# A nanobody interface on a bacterial YdhG-like domain-containing protein

The target, a bacterial YdhG-like domain-containing protein, has the sequence: MSAPKFHSVEDYLATLEPVKASTVKSIIDFTLAEFPGLEAKIAWNVPTIHRKGQYVAGLAAYKRHLTFSPWSIWVMEDFKDRLQGFVVFKNCFQIPVDWELDKDLVRDLVRARLAELE

The starting nanobody has the sequence: QVQLVESGGGMVQPGGSLRLSCAASGFIFEYARMHWVRRAPGKGPEWVSTIRYSSGPLYYADSVKGRFTISRDNAKNTLYLQMNSLKPEDTALYYCAKATRPDLYGGDVRFYWGQGTQVTVSS

This is the structural model for those sequences.
């Protein structure tokens, strides 16, 4: 059975185990505070950070991990060395459910995606 | 607004060298993939070189490998092309370029270009 459709980030977080919700929320809160003009909404049924409808980052929670996507395969390629130690896919990487927020990494990934959109 | 301004072109004899510069503004230069493209008289655009954010690989067209070097100075928001062992075939208007990517998989890519700087290699 597919997951229910979510209509807000708050509703999505309410379905998660507390540790996962806390980690996802911490990433979103940090990003929105660091980059005025970004907003979070549900897109593709997961929390998605955007600037006026242009997607910047996506977050998803799974049974044993979370994923972060900087919404760009070029950003993923360019950050290959910075992402050593993560499980990396073409468009996203996995993070532990209780990941200690790496603010520098998140800031730099978002800045790189924003550079593409400018 | 994205702005790119090329400079450093000129006339040189075969075997000579030139260093092109591109002053960039209006975007986060450090994280942008940057390109050099050239347009020879009567020909379409030809990709020359690409540099990424990280210290990852630099890319060159076969026609310039070993002779040209792309580099960047992120503190000065400046892209460079060092051109050595220049040939008459290198005569072209050289452009600095920046791609913009509106979606995840690179569909609908646009490019911003500078005005170009002329390089003329002749005896």
């Amino acid at each position: 059975m597919s997951a229910p459709k979510f209509h807000s980030v708050e509703d999505y977080l309410a379905t998660l185990e507390p540790v996962k919700a806390s980690t996802v929320k911490s990433i979103i809160d940090f990003t929105l505070a660091e980059f005025p003009g970004l907003e979070a909404k549900i897109a593709w049924n997961v929390p998605t950070i955007h600037r006026k409808g242009q997607y910047v980052a996506g977050l998803a929670a799974y049974k044993r991990h979370l994923t972060f996507s900087p919404w760009s395969i070029w950003v993923m390629e360019d950050f290959k060395d910075r992402l050593q130690g993560f499980v990396v896919f073409k468009n996203c990487f996995q993070i532990p459910v209780d990941w200690e927020l790496d603010k520098d990494l998140v800031r730099d990934l978002v800045r790189a995606r924003l550079a593409e959109l400018e | 607004q994205v702005q790119l301004v090329e400079s450093g072109g000129g006339m040189v004899q075969p075997g000579g060298s030139l260093r092109l510069s591109c002053a960039a503004s209006g975007f986060i230069f450090e994280y942008a993939r940057m390109h050099w493209v050239r347009r020879a008289p009567g020909k379409g655009p030809e990709w020359v070189s690409t540099i990424r954010y990280s210290s990852g690989p630099l890319y060159y067209a076969d026609s310039v490998k070993g002779r040209f070097t792309i580099s960047r100075d992120n503190a000065k928001n400046t892209l460079y092309l060092q051109m050595n062992s220049l040939k008459p075939e290198d005569t072209a208007l050289y452009y600095c370029a920046k791609a913009t990517r509106p979606d995840l998989y690179g569909g609908d890519v646009r490019f911003y270009w500078g005005q170009g700087t002329q390089v003329t290699v002749s005896s």

The site is largely helical, spanning target residues Ile73 to Arg82 and Asp108 to Leu117, with loop residues Trp71, Ser72, Asn91 and the terminal Glu118 alongside. Numbering is sequential along each chain, without an antibody scheme, and every swap is in the binder. All structures and binding effects are model predictions, and experiments might show otherwise.

## CDR3 and its supporting loops

Trial 1 applies p.Phe27Lys/p.Arg52Asn/p.Arg101Leu/p.Leu104Ile to the starting design. Binder Phe27 rests on target Glu118, and Arg52 pairs with target Glu77 and Asp78. Arg101 lies against target Trp74 and Glu116, and Leu104 against target Trp71, Ser72 and Asn91. The predicted effect on binding is strongly unfavorable. No reliable pose emerges, though the removed salt bridges are a plausible cost.

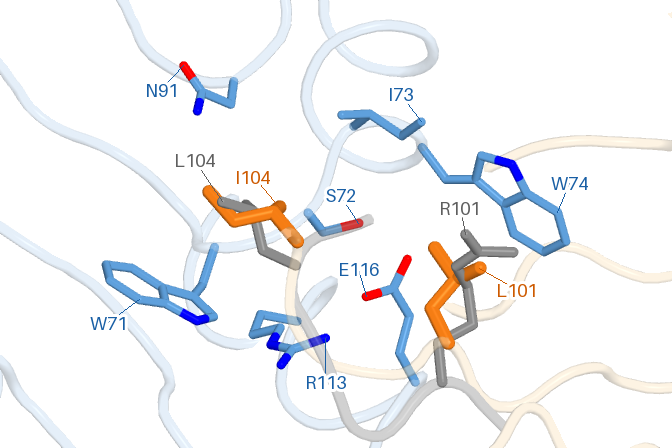
The p.Leu104Ile/p.Arg101Leu swaps, with old side chains gray, new ones orange, and target residues including Trp71, Trp74 and Glu116 blue. Each close-up shows one of several predicted models, with close polar atoms joined by dashes; a bond that most other predictions lack is treated as absent in the text.

Trial 2, p.Arg101Lys/p.Leu104Phe, changes residues whose backbones also hydrogen-bond to the target, the first to Arg113 and Glu116, the second to Ile73. Binding is predicted to be looser than the current lead's. Lys101 keeps arginine's contacts, but Phe104 loses target Ser72 and Ile73, perhaps because its ring fits poorly. Binder Ile28 also loses its backbone bond to target Glu118.

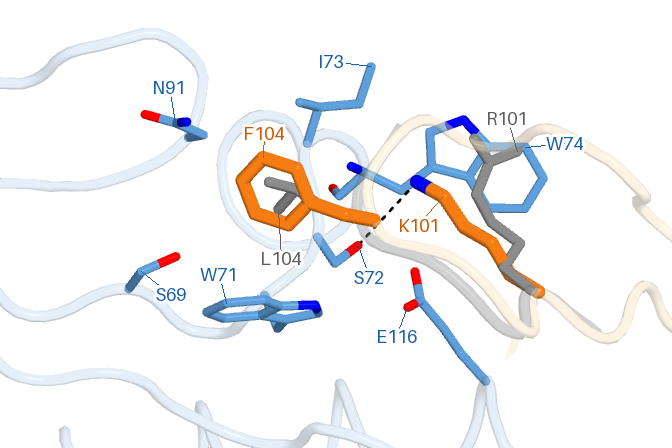
The p.Arg101Lys/p.Leu104Phe swaps beside target Trp71, Ile73 and Trp74.

Trial 3, p.Ile28Asn/p.Arg101Leu, alters the isoleucine touching target Arg111 and the arginine on target Trp74. Estimated affinity is far lower than the current lead's. The complex cannot be modelled with confidence, leaving the cause open.

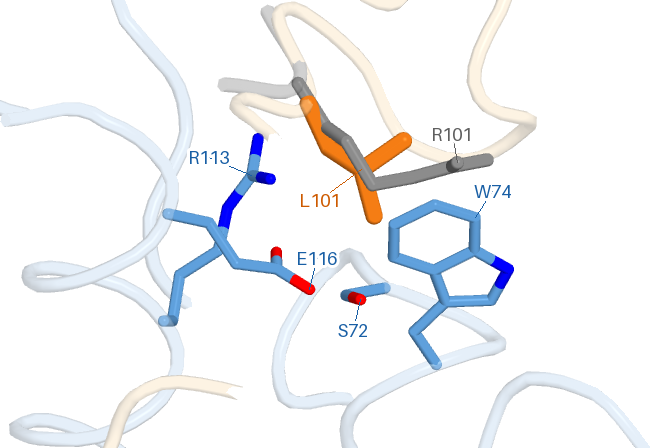
The p.Arg101Leu swap near target Trp74, Arg113 and Glu116.

Trial 4, p.Arg101Asn/p.Leu104Met, revisits the residues covering target Trp74 and Trp71. Against the current lead, computed binding is superior, and both swaps are carried forward. Asn101 preserves arginine's contacts, while Met104 keeps target Trp71, Asn91 and the Ile73 backbone bond. Contact with target Ser72 disappears, as does Ile28's bond to target Glu118, so the contacts do not explain the gain.

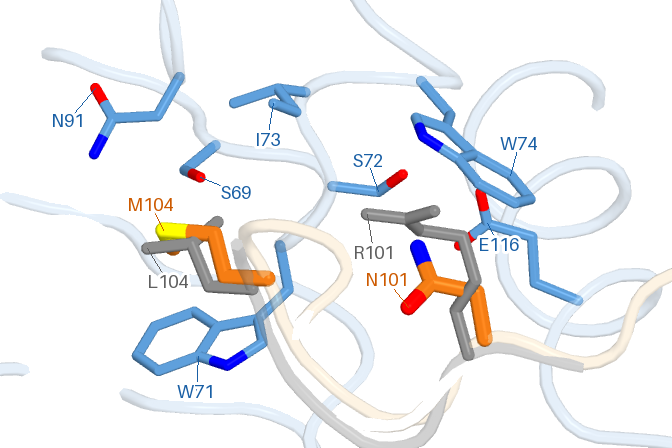
The p.Arg101Asn/p.Leu104Met swaps among target Trp71, Trp74 and Asn91.

## The charged helical face

In trial 5, p.Phe27Arg/p.Tyr31Trp/p.Arg33Phe, the outgoing Phe27 touches target Glu118, and Tyr31 sits among target Phe79, Asp108, Arg111 and Ala112. Arg33 contacts target Trp74 and forms salt bridges with Glu77 and Asp78. The prediction is strongly unfavorable. No dependable pose results; phenylalanine's inability to pair with the acids may contribute.

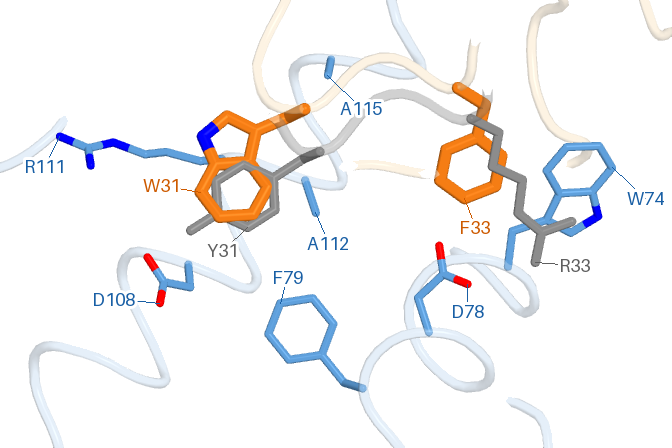
The p.Tyr31Trp/p.Arg33Phe swaps near target Trp74, Asp78 and Arg111.

Trial 6, p.Ser54Lys/p.Asn101Asp, replaces a serine against target Asp78 and the asparagine against target Trp74 and Glu116. Binding is expected to be far looser. Placement is uncertain, but Asp101 could be repelled by target Glu116.

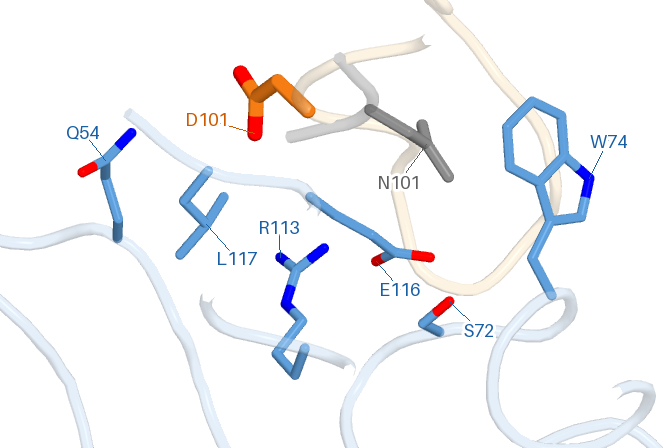
The p.Asn101Asp swap beside target Trp74, Arg113 and Glu116.

Trial 7, p.Tyr31Arg/p.Asn101Glu/p.Met104Ile/p.Val109Trp, changes residues touching target Arg111, Glu116, Trp71 and Trp74, respectively. Estimated affinity falls far below the current lead's. With no trustworthy pose, like-charge repulsion at binder positions 31 and 101 and crowding at 109 remain conjectures.

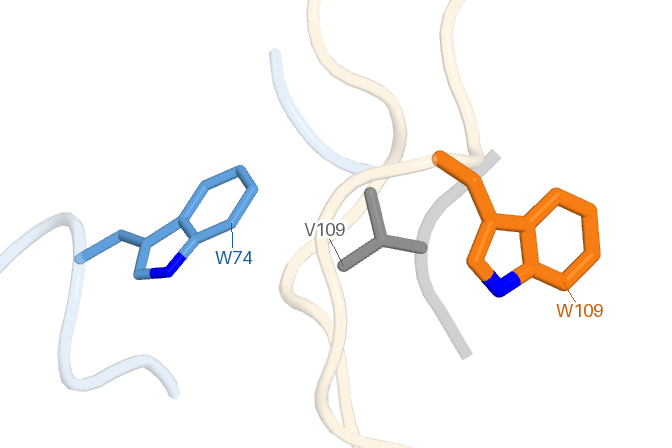
The p.Val109Trp swap beside target Trp74, laid onto the earlier design's pose.

Trial 8 is p.Tyr31Phe/p.Ser54Ile/p.Lys98Glu. Tyr31 hydrogen-bonds to target Asp108, Ser54 touches target Asp78, and Lys98 bonds to the target backbone at Ala115 and Glu118. The computed binding is markedly inferior. No convincing complex forms, possibly because glutamate cannot replace lysine as a donor to backbone carbonyls.

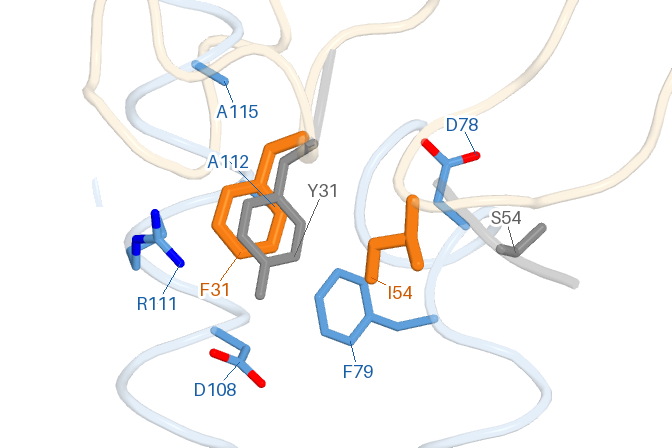
The p.Tyr31Phe/p.Ser54Ile swaps near target Asp78 and Asp108, laid onto the earlier design's pose.

Trial 9 is p.Tyr31Phe/p.Thr100Asn/p.Phe111Tyr. Tyr31 bonds to target Asp108 and Thr100 to the backbone of target Glu118, while binder Phe111 has no stable contact. The predicted effect is favorable, and all three swaps are kept. Phe31 retains tyrosine's packing without its hydrogen bond, Asn100 meets target Leu117, and Tyr111 remains unengaged. The hydroxyl at position 31 appears dispensable, but no single swap can be credited.

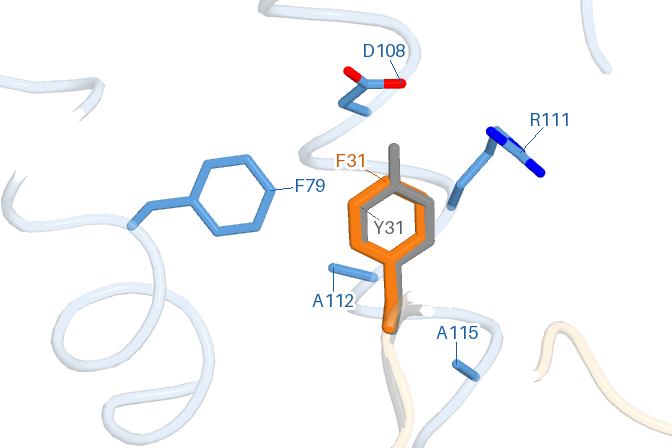
The p.Tyr31Phe swap among target Phe79, Asp108, Arg111 and Ala112.

## CDR1 and the target's C-terminal helix

Trial 10, p.Ile28Leu/p.Gly107Asp, changes the isoleucine on target Arg111 and a glycine without lasting contacts. Predicted binding is indistinguishable from that of the current lead, which stays. Leu28 still touches target Arg111 and Asp107 finds no partner, consistent with little change.

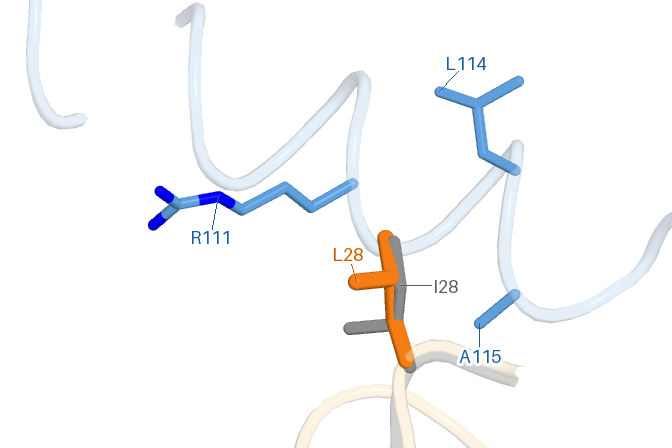
The p.Ile28Leu swap beside target Arg111, Leu114 and Ala115.

Trial 11 is p.Ile28Leu/p.Glu30Gly/p.Asp108Asn. Ile28 and Glu30 both meet target Arg111, the latter through a salt bridge; binder Asp108 has no regular partner. Estimated affinity is close to the current lead's, and the swaps are not kept. Leu28 holds its contact and Asn108 makes none. The bridge disappears and Phe31 leaves target Phe79, perhaps offset by a new bond from Ser54 to the backbone of target Asp78.

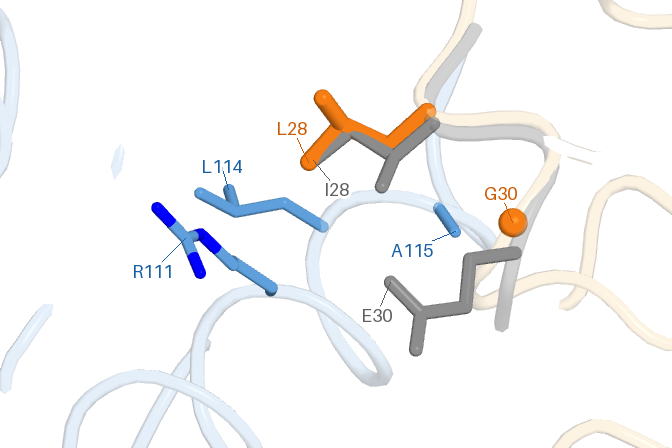
The p.Ile28Leu/p.Glu30Gly swaps near target Arg111 and Ala115.

Trial 12, p.Ile28Leu/p.Glu30Gly/p.Ser54Asn/p.Gly56Thr, changes the same neighbours of target Arg111, the serine on target Asp78, and an unengaged glycine. Modelled binding is superior, and this variant becomes the current lead. Leu28 adds packing against target Ala115 and a backbone bond to target Glu118. Asn54 only grazes target Asp78, Gly30 and Thr56 lack stable contacts, and Phe31 again leaves target Phe79. Leucine's closer fit may help, but since it brings no gain in the preceding trials, the CDR2 swaps or the combination probably matter.

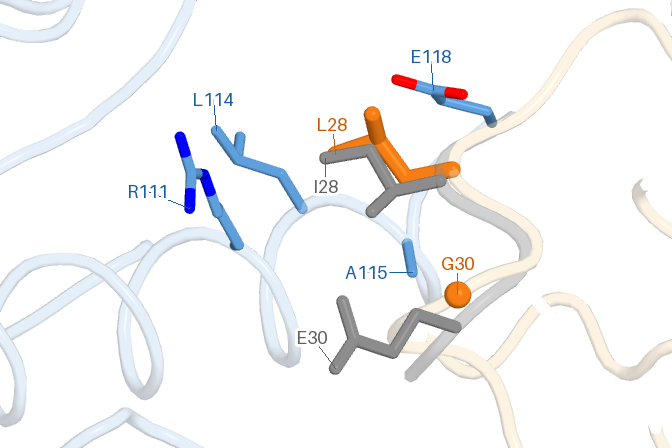
The p.Ile28Leu/p.Glu30Gly swaps with target Arg111, Ala115 and Glu118.

Trial 13 is p.Phe27Val/p.Leu28Tyr/p.Asn100Ser/p.Pro102Leu. Phe27 covers target Glu118, and Leu28 target Arg111 and Ala115. Asn100 brushes the target's tail, and Pro102's backbone bonds to target Arg113. The prediction is unfavorable. Tyr28 shifts to target Leu114, Ala115 and Glu118, Ser100 bonds to the tail's backbone, and binder Val2 reaches target Glu118. However, Val27 scarcely meets that residue and Leu102 loses proline's bond, losses that may outweigh the additions.

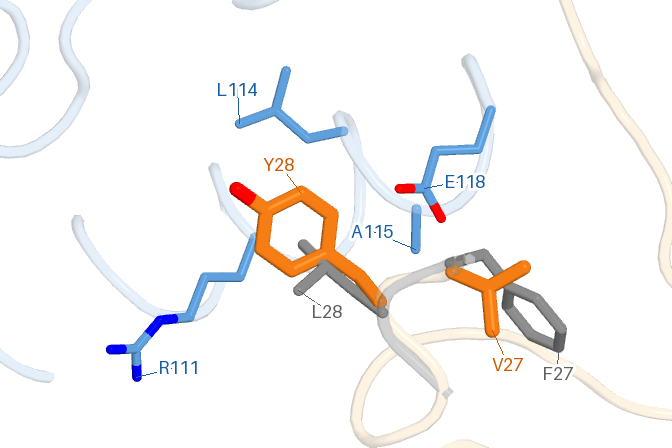
The p.Leu28Tyr/p.Phe27Val swaps near target Leu114, Ala115 and Glu118.

Trial 14, p.Gly26Gln/p.Leu28Thr/p.Ala99Lys/p.Pro102Ala, replaces a glycine grazing target Glu118 and residues contacting target Ala115, Trp74 and Arg113, respectively. Binding is expected to be looser. Gln26 has no stable contact, Lys99 and Ala102 preserve the old ones, and Asn100 gains contacts with target Glu116 and Glu118. Thr28 hydrogen-bonds to target Glu118 but gives up leucine's packing, a possible source of the decline.

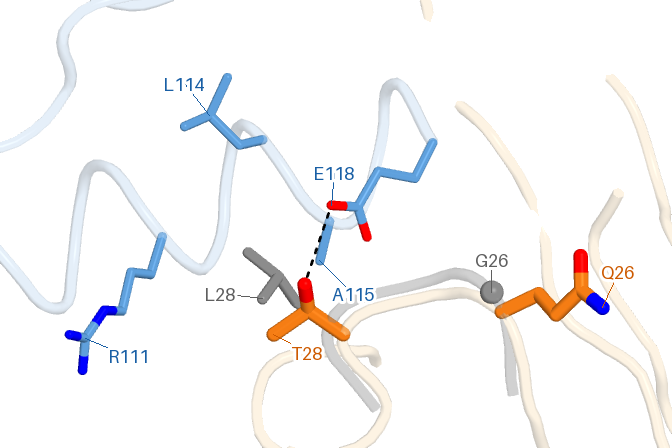
The p.Leu28Thr/p.Gly26Gln swaps beside target Arg111, Ala115 and Glu118.

## CDR2 and the acidic pair

Trial 15, p.Phe31His/p.Arg52Tyr, replaces the ring against target Asp108, Arg111 and Ala112 and the arginine paired with target Asp78. Estimated affinity is far lower than the current lead's. His31 and Tyr52 keep the packing and hydrogen-bond to target Asp108 and Glu77, respectively. These bonds probably cannot repay the lost salt bridge, and Phe27 and Leu28 also lose their hold on target Glu118.

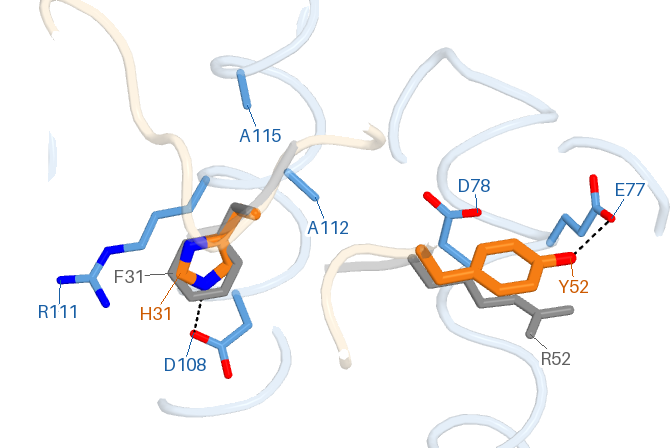
The p.Phe31His/p.Arg52Tyr swaps with target Glu77, Asp78 and Asp108.

Trial 16, p.Leu28Tyr/p.Arg52Tyr/p.Met104Phe, changes residues lying against target Ala115, Asp78 and Trp71, respectively. Against the current lead, computed binding is greatly inferior. Tyr28 touches target Arg111 and Leu114 but loses Ala115 and Glu118. Phe104 keeps methionine's contacts, although binder Tyr105 loses its bond to target Asn91. Tyr52 again trades the salt bridge for a bond to target Glu77, suggesting that positive charge matters here.

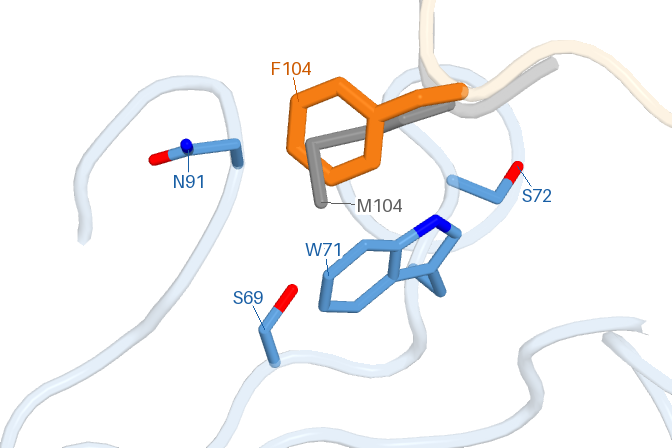
The p.Met104Phe swap beside target Trp71, Ser72 and Asn91.

## The whole interface

The best design comes from trial 12 and carries p.Ile28Leu/p.Glu30Gly/p.Tyr31Phe/p.Ser54Asn/p.Gly56Thr/p.Thr100Asn/p.Arg101Asn/p.Leu104Met/p.Phe111Tyr. Its interface is confidently modelled, and its predicted binding is far better than the starting design's.

Its sequence is: QVQLVESGGGMVQPGGSLRLSCAASGFLFGFARMHWVRRAPGKGPEWVSTIRYNSTPLYYADSVKGRFTISRDNAKNTLYLQMNSLKPEDTALYYCAKANNPDMYGGDVRYYWGQGTQVTVSS

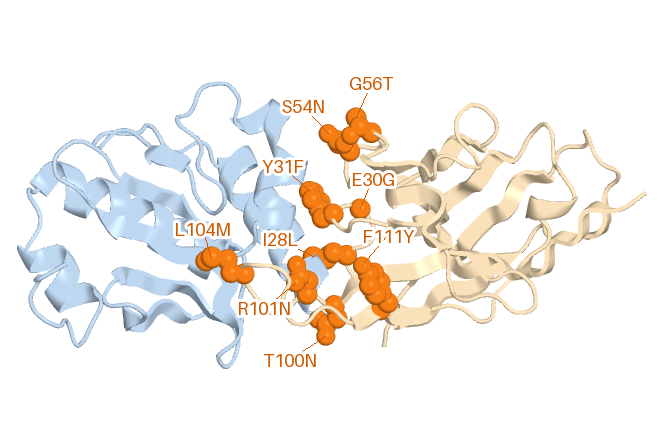
The final complex, with the target pale blue, the binder pale orange, and side chains that differ from the start as orange spheres.

Because swaps always come in groups, preferences at single positions are inferences. The predictions favor keeping binder Arg33 and Arg52 opposite target Glu77 and Asp78, and Lys98 against the target's terminal backbone. Along the C-terminal helix and tail they favor nonpolar packing from binder Phe27, Leu28 and Phe31, while the salt bridge from position 30 appears expendable. In CDR3 they favor neutral, polar Asn101 against target Trp74 and Glu116, and flexible Met104 against target Trp71 and Asn91, with the backbone bonds of binder positions 101, 102 and 104 intact.

The predictions disfavor variants that remove those positive charges, place leucine or an acid at 101, put isoleucine or phenylalanine at 104, or bring tyrosine or a small polar residue to 28. Added hydrogen bonds are not expected to compensate reliably for lost packing or lost pairing with the target's acids.